# Designing a minibinder against shikimate dehydrogenase

Our target was a bacterial shikimate dehydrogenase.

Target sequence: MATYTPADRPTLYFIGVTTKSSSIMKVFPAWADLLRLGDVTIKGIDFPPGASPESYRAAVAFIKQDPLSLGALVTTHKIDLFNACGDLFDHVDPLAALLGETSCLAKHDGKLHCYAKDPISSGLTLEGFLPEHAFEQPREVLILGAGGACIAISWYLMHPSRGNNRPARLIVSDRSEKRLAELAALHQQFDPDFHVSYHLVQSAIESDALINALAPGSVIINATGMGKDLPGSPISSAAHFPENSIVWELNYRGELTFLHQARSQQQAQQLQLEDGWNYFIHGWTQVIAEVFELPADAVTNKAFNSLSDCAARVSGQENAR

Starting binder: MSKDDLTFKEVMDGLKRMADPDDPEIRKAIEEAEAAEGPDGKIDLESSRAMDLLIWLIFMKSR

Predicted complex (target, then binder):
């Protein structure tokens, strides 16, 4: 069981798989200056996929008890950490309770809170690249991967309040039958009448078949960790993207094999490509706003552009942004 | 605390803390969610959907 050294200055944590590879390690110090957060630092906590419940509990208990540990962003481990640490949370945000996951730990008035910020971040990101009223004409959405990102994205996209601006249907694939069943149960809670299909896939060829069958103008999302913390891609180079597809790679770093596969067809198929950069910025700034008790407008709208430009400069991403 | 241990009142109290109490749309959504409260104070499918509509409204107003 890992042991944690008490923080010697106010500290934000990043709980993930390979946290030192994240641009946030350079970006957060610059944002701390821009947002006037004071003498703060960021530290990573790494777990392999499928880490033990005891590992998650040790990290969360440490953050809860340590006076200078302020909170955390959680990426890959959102569902497992939420399930393992339920009794450690003094307060569970209603959206975290609904979704069964947490992406944000914060301490307010000495109490440990958990939040699900991914629906907000996903919604803001989708609105930034999708056409206005994108689903008022029939479009299918394929999400590769049935983890926490898929839960958040599907909550946003299929929400009844969106009326006729919802996908014609959602198509979700994953390597885990258990994950697909859990997702299906959540989707019954969200809207039992919404068209969703679930596909257990064990190979890239099976995922290729899902992409190849989509209508023109479909939205295709890589919500797996493949091409970032895990090698490869959910599809093969033989996958054929439908004409005018909108393709979103949730990862912004790593090999990004899925994104490169889509890019190789971009001109021929007139694809619109979105990588994970804006999603990374929205994801972090929503958590930072919660942990540091900033108002929403400190990280949205015009402030978002300033934070994104700053991040691009300090991470060496200006040409790609 | 696991997802299954939360009561309707605990979740609604959290939502009310996040929401502007003077916003007429928020007030109406809170009333509708409270009217959907299930038996024994547990969250059932209907109350979960009503609270989800309130969550959506809070989300839209916070962005």
């Amino acid at each position: 069981m890992a042991t944690y050294t008490p923080a010697d200055r106010p500290t934000l944590y990043f709980i993930g798989v390979t946290t030192k590879s994240s641009s946030i390690m350079k970006v957060f110090p610059a944002w701390a200056d821009l947002l006037r957060l004071g003498d703060v630092t960021i530290k990573g906590i790494d777990f392999p996929p499928g880490a033990s419940p005891e590992s998650y509990r040790a990290a969360v208990a440490f953050i809860k008890q340590d006076p200078l540990s302020l909170g955390a962003l959680v990426t890959t481990h959102k569902i497992d950490l939420f399930n393992a640490c339920g009794d450690l949370f003094d307060h569970v945000d209603p959206l975290a309770a609904l979704l069964g996951e947490t992406s944000c730990l914060a301490k307010h008035d000495g109490k440990l809170h958990c939040y699900a910020k991914d629906p907000i971040s996903s919604g803001l990101t989708l609105e930034g690249f999708l056409p206005e009223h994108a689903f008022e004409q029939p479009r299918e959405v394929l999400i590769l991967g049935a983890g926490g990102a898929c839960i958040a994205i599907s909550w946003y996209l299929m929400h009844p309040s969106r009326g006729n601006n919802r996908p014609a249907r959602l198509i979700v694939s994953d390597r885990s039958e258990k994950r697909l069943a859990e997702l299906a149960a959540l989707h019954q809670q969200f809207d039992p009448d919404f068209h969703v299909s679930y596909h257990l896939v064990q190979s890239a060829i099976e995922s290729d078949a899902l992409i190849n069958a989509l209508a023109p103008g479909s939205v295709i999302i890589n919500a797996t960790g493949m091409g970032k913390d895990l090698p490869g891609s959910p599809i093969s180079s033989a996958a054929h993207f439908p004409e005018n597809s909108i393709v979103w790679e949730l990862n912004y770093r790593g090999e990004l094999t899925f994104l490169h596969q889509a890019r190789s067809q971009q001109q021929a198929q007139q694809l619109q490509l979105e990588d994970g950069w804006n999603y990374f910025i929205h994801g972090w700034t929503q958590v930072i706003a919660e942990v540091f008790e900033l108002p929403a407008d400190a990280v949205t709208n015009k402030a978002f552009n300033s934070l994104s430009d700053c991040a691009a400069r300090v991470s060496g991403q200006e040409n790609a942004r | 605390m696991s997802k299954d241990d939360l009561t309707f009142k605990e979740v609604m109290d959290g939502l009310k803390r996040m929401a502007d109490p003077d916003d007429p749309e928020i007030r109406k959504a809170i009333e509708e969610a409270e009217a959907a409260e299930g038996p024994d104070g547990k969250i059932d499918l209907e109350s979960s959907r009503a609270m989800d509509l309130l969550i959506w409204l809070i989300f839209m107003k916070s962005r």

Every structure and every effect of a change described here was predicted by computer, not measured.

## 1. K3Q

We began with K3Q, in the binder's opening loop, and the variant was predicted to bind worse. Lys3 had rested against the target's Leu98 and hydrogen-bonded to its backbone. With glutamine, which is shorter and uncharged, the binder could not be placed reliably, so lost reach or charge was only a possible explanation. The starting design remained our reference, the best so far.

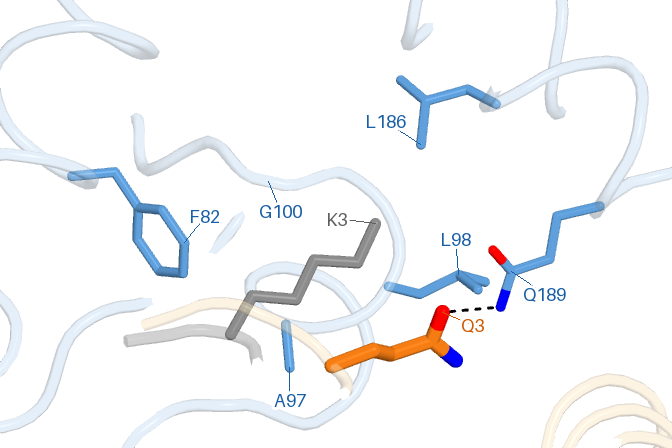
K3Q near the target's Ala97 and Leu98, with the old side chain gray, the new one orange and target residues blue. In every panel, a dashed line is a polar contact in that particular model; only those that persist from model to model count as bonds in the text.

## 2. M18E

Next came M18E, in the binder's first helix, and predicted affinity rose. Met18 had lain against the target's Pro94, whereas the glutamate sat near the target's Asp93, a normally unfavorable pairing of like charges. The binder's Arg17 gained contact with the target's His91, while its Leu45 left Gln189, Asp52 left Leu98, and Lys3 lost its hydrogen bond. These contacts did not readily explain the gain, but M18E entered the reference.

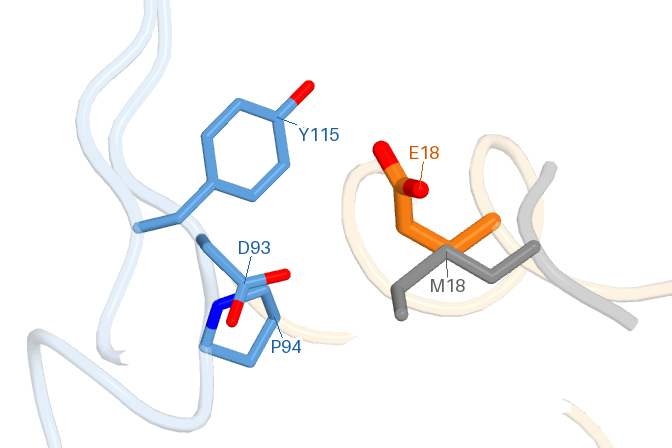
M18E beside the target's Asp93, Pro94 and Tyr115.

## 3. K3E, L6I and E18R

This variant combined K3E, L6I and E18R, and it ranked far worse. In the reference, the binder's Lys3 touched the target's Ala97, and Leu6 grazed it. You might have expected arginine at binder position 18 to suit the target's Asp93, but no dependable binding arrangement emerged. With two charge reversals and a reshaped side chain arriving together, no single change could be blamed, and none was kept.

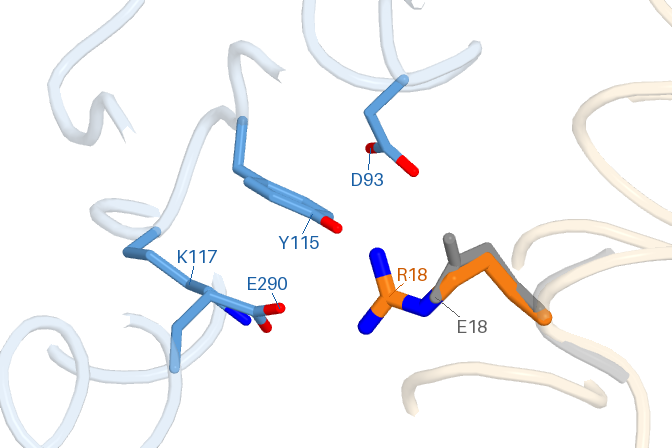
E18R, overlaid on the earlier design's pose, with the target's Asp93, Tyr115, Lys117 and Glu290.

## 4. S48A and D52F

With S48A and D52F, both in the binder's third helix, predicted affinity was essentially unchanged. Ala48 reached the target's Gln189, where serine had lacked a steady partner. Phe52 kept the aspartate's backbone hydrogen bond to the target's His159 and nestled among Leu95, Leu98, Leu99, Trp155, Gln189 and Phe190.

That largely hydrophobic patch looked suited to an aromatic ring. But contacts came and went elsewhere, and the binder's Arg17 lost a hydrogen bond to the target's His91. Perhaps gains and losses cancelled. The reference stayed as it was.

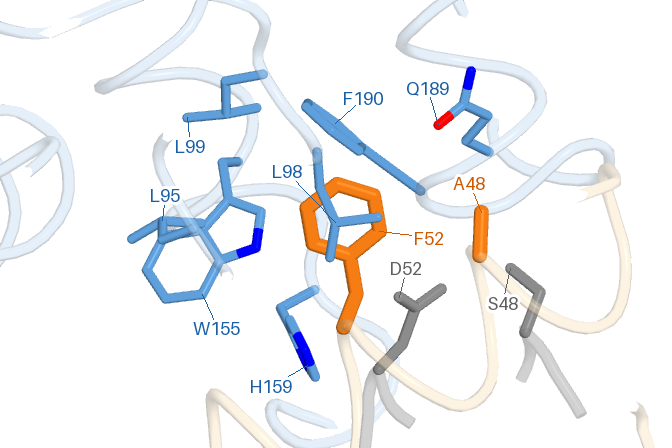
S48A and D52F with target residues including Leu98, Trp155, His159 and Gln189.

## 5. E18Q, D52F and R63E

D52F returned alongside E18Q and R63E, and predicted affinity fell sharply. The binder had no trustworthy placement, leaving only the old contacts to guide us. Its last residue, Arg63, had formed a salt bridge with the target's Glu127, which a glutamate would tend to repel. Since D52F had just been tolerated, that reversal was a plausible cause, although E18Q could have contributed. The variant was dropped.

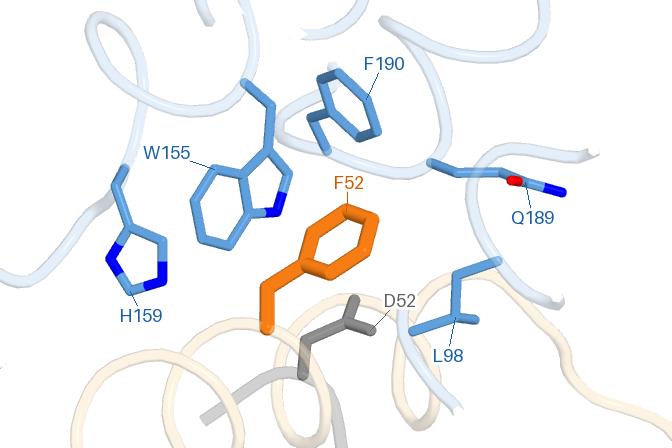
D52F among the target's Leu98, Trp155, His159, Gln189 and Phe190.

## 6. L15I, R17K and R63K

The conservative changes L15I, R17K and R63K were together predicted to impair binding severely. In the binder's first helix, Leu15 had touched the target's Pro94 and Arg17 had hydrogen-bonded to His91, while at the far end Arg63 had paired with Glu127. Every charge was preserved, yet the complex became uncertain. Shape or arginine's broader hydrogen-bonding group may have mattered, but the effects could not be separated. The reference stood.

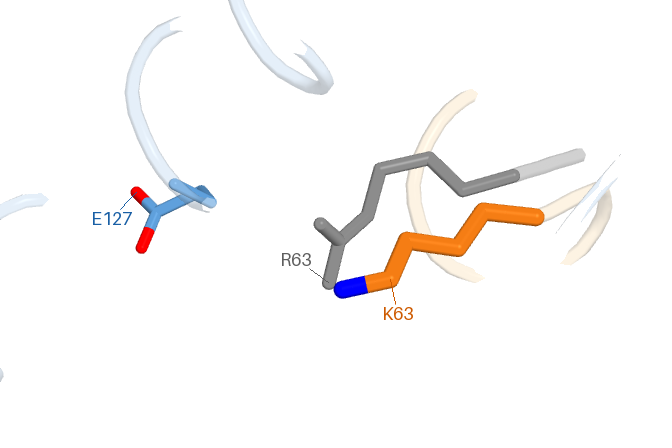
R63K and the target's Glu127.

## 7. R63D

R63D came alone, and the variant was predicted to bind far worse. A long, positive partner for the target's Glu127 had become a short, negative side chain, and the binder no longer settled convincingly on the target. This isolated change suggested that the salt bridge mattered, in line with the earlier glutamate variant, while the lysine variant hinted that charge alone might not suffice. Arg63 stayed.

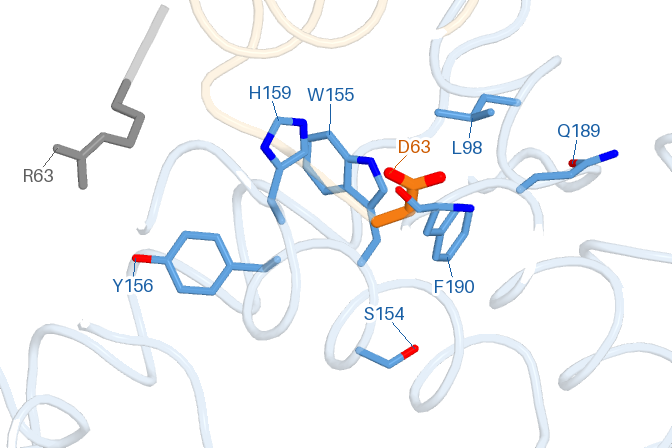
R63D, superimposed on the earlier design's pose, with target residues including Trp155, Tyr156 and His159.

## 8. M1N and I55S

Pairing M1N with I55S produced a large fall in predicted affinity. The binder's Met1 had touched the target's Gly86 and Val92, and Ile55, in the third helix, had fitted against Pro94, Leu95 and Trp155. Both replacements were smaller and polar, and the binder's position became doubtful. Serine probably covered that hydrophobic patch poorly, though its effect was not isolated. Neither change was carried forward.

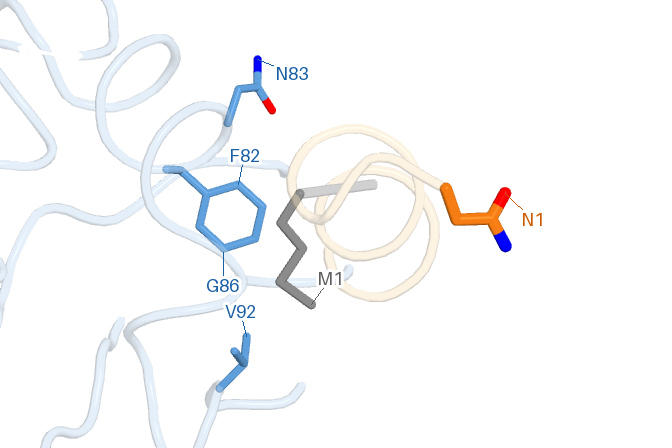
M1N, laid over the earlier design's pose, with the target's Phe82, Asn83, Gly86 and Val92.

## 9. K3R, A50L and I55L

Then came K3R, A50L and I55L, and the variant ranked far better. Where the binder's Lys3 had simply touched the target's Ala97, Arg3 made a backbone-to-backbone hydrogen bond with it and leaned on Leu98. Its neighbor Asp4 gained a hydrogen bond to the target's Gln189, although the binder's Met1 and Val11 lost their packing against Val92 and Pro94, respectively.

In the third helix, Leu55 met the same hydrophobic partners as isoleucine had, and Leu50, like the alanine before it, made no lasting target contact. A better-seated opening loop was one reasonable reading, but the credit belonged to the combination, which became the reference.

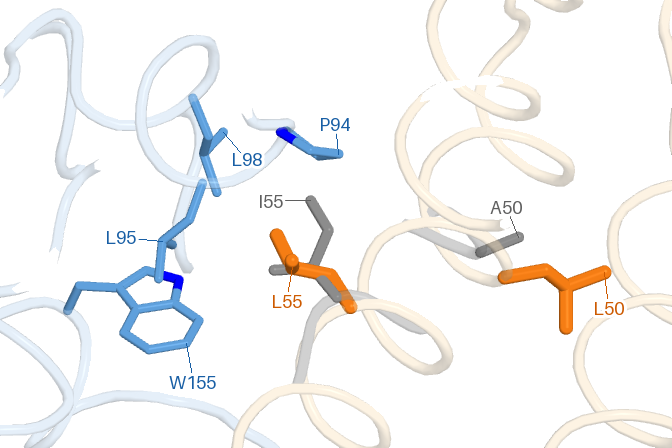
I55L and A50L with the target's Pro94, Leu95, Leu98 and Trp155.

## 10. F59I

The single change F59I, in the binder's third helix, was predicted to impair binding greatly. Phe59 had spread its ring across the target's Pro119, Ile120, Trp155 and Tyr156. Isoleucine is also hydrophobic, yet it gave no reliable complex. The likely lesson was that this site called for a broad aromatic surface, which a smaller, branched side chain could not supply. The reference kept Phe59.

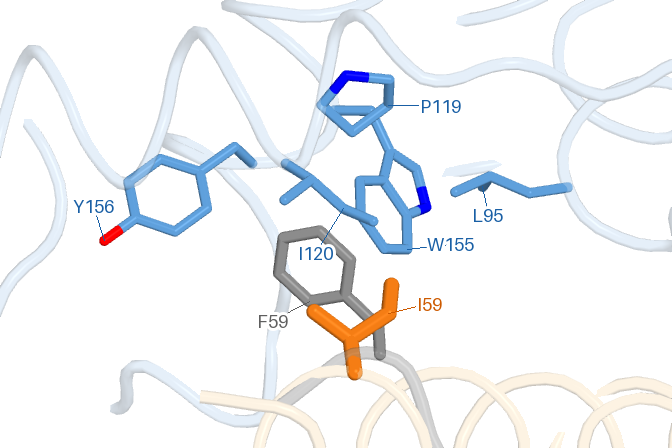
F59I, overlaid on the earlier design's pose, with the target's Pro119, Ile120, Trp155 and Tyr156.

## 11. M1I, R3K and L6Q

Back in the opening loop, M1I, R3K and L6Q together lowered predicted affinity. Binder positions 1 and 6 only brushed the target, before and after. Lys3, however, gave up the arginine's contacts with the target's Ala97 and Leu98 and merely skimmed Gln189. The binder also lost its Asp4 hydrogen bond and Arg63 salt bridge. This supported a role for Arg3 without proving it, and the reference held.

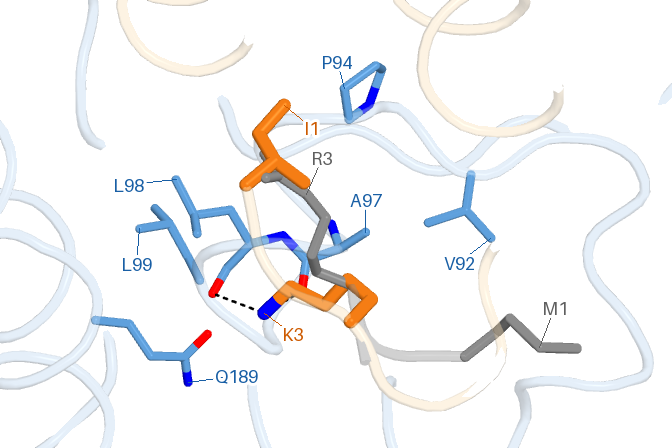
R3K and M1I with target residues including Ala97, Leu98 and Gln189.

## 12. R3F and L15I

The variant carrying R3F and L15I ranked worse. The binder's Phe3 kept the backbone hydrogen bond to the target's Ala97 and lay against Ala97 and Leu98, while Ile15 still met Pro94. Elsewhere, the binder's Met1 and Asp52 gained contacts, but Leu55 parted from the target's Trp155. That loss may have counted, though the contacts offered no clear explanation. Both changes were set aside.

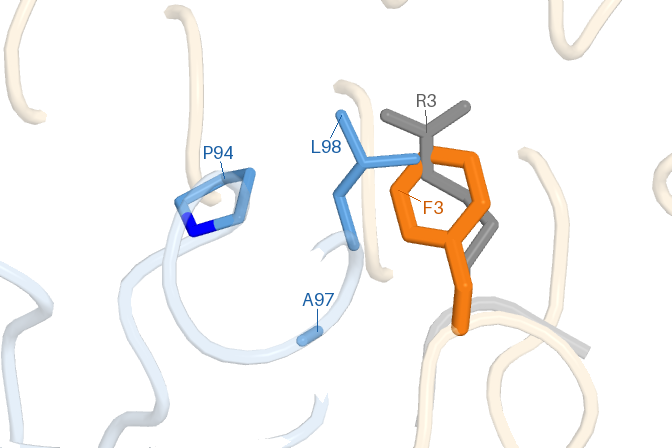
R3F beside the target's Pro94, Ala97 and Leu98.

## 13. R17N, L55E and S62G

With R17N, L55E and S62G, predicted affinity fell steeply. No credible bound arrangement remained, and each change offered a possible reason. The binder's Asn17 may have been too short to reach the target's His91. Glu55 would have brought a charge against the target's hydrophobic Pro94, Leu95 and Trp155. And although the binder's Ser62 had only grazed Ile120 and Ala296, glycine could have loosened the end of the third helix. We stayed with the reference.

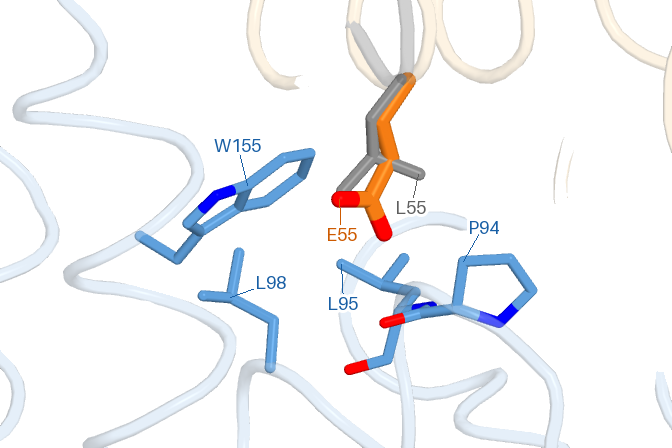
L55E, placed on the earlier design's pose, with the target's Pro94, Leu95, Leu98 and Trp155.

## 14. R3Q and F59S

R3Q and F59S gave a variant predicted to bind far worse. Its placement was unresolved, but we had seen both binder positions before. Glutamine at position 3, beside the target's Ala97 and Leu98, had already ranked poorly. Serine removed the ring that had covered the target's Ile120 and Tyr156, echoing F59I. Either change could have contributed, and neither was retained.

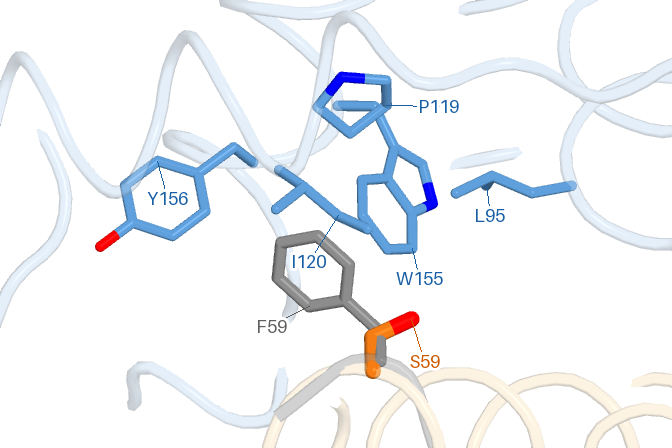
F59S, superimposed on the earlier design's pose, with the target's Pro119, Ile120, Trp155 and Tyr156.

## 15. S2K and L45P

S2K and L45P together were predicted to improve binding. The binder's Ser2 had lightly touched the target's Phe82 and Ala97, whereas the longer Lys2 rested against Gly100. Binder position 45, in the third helix, had no consistent target contact as either leucine or proline. Lysine's reach may have helped, or proline may have constrained the backbone usefully, but neither was tested alone. Both joined the reference.

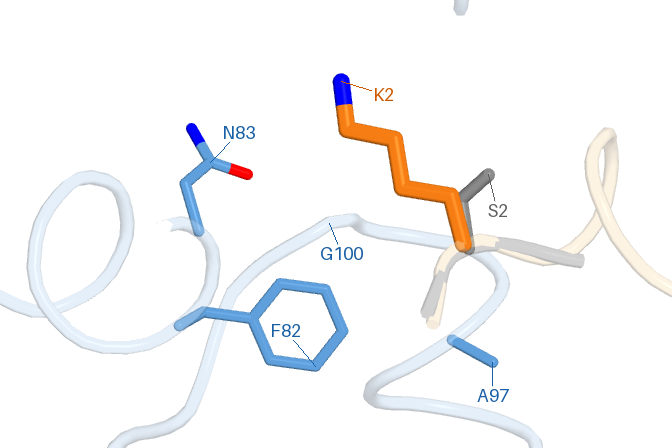
S2K with the target's Phe82, Asn83, Ala97 and Gly100.

## What the predictions favored

That last variant was the best overall. Carrying S2K, K3R, M18E, L45P, A50L and I55L, it ranked far better than the start and had a confidently predicted interface.

Final binder: MKRDDLTFKEVMDGLKREADPDDPEIRKAIEEAEAAEGPDGKIDPESSRLMDLLLWLIFMKSR

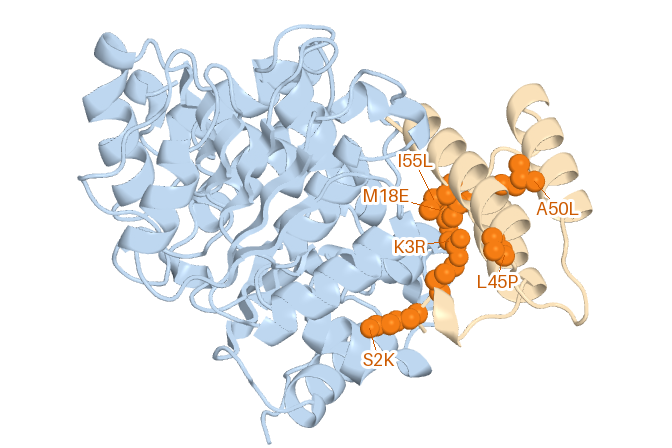
The whole final complex, with the target pale blue, the binder pale orange and side chains that differ from the start as orange spheres.

So what did this target want? The predictions favored a hydrophobic face on the binder's third helix: leucine at 55 against the target's Leu95 and Trp155, and an aromatic ring at 59 against Pro119, Ile120, Trp155 and Tyr156. The binder's Trp56 also lay against Trp155, Tyr156 and nearby residues, although it was never varied.

Around that face, they favored arginine at binder position 63 for the target's Glu127. Less certainly, they favored arginine at 17 for His91, and at 3, in a loop lying along Ala97 and Leu98 with the binder's Asp4 reaching Gln189. Glutamate at binder position 18 outranked methionine despite the nearby negative charge.

The predictions argued against an acidic residue at binder position 63, losing the ring at 59, glutamine at 3 and, from combined changes only, polar or charged side chains at 55. Filling the hydrophobic patch beside binder position 52 brought no predicted gain, so added contact alone was a poor guide.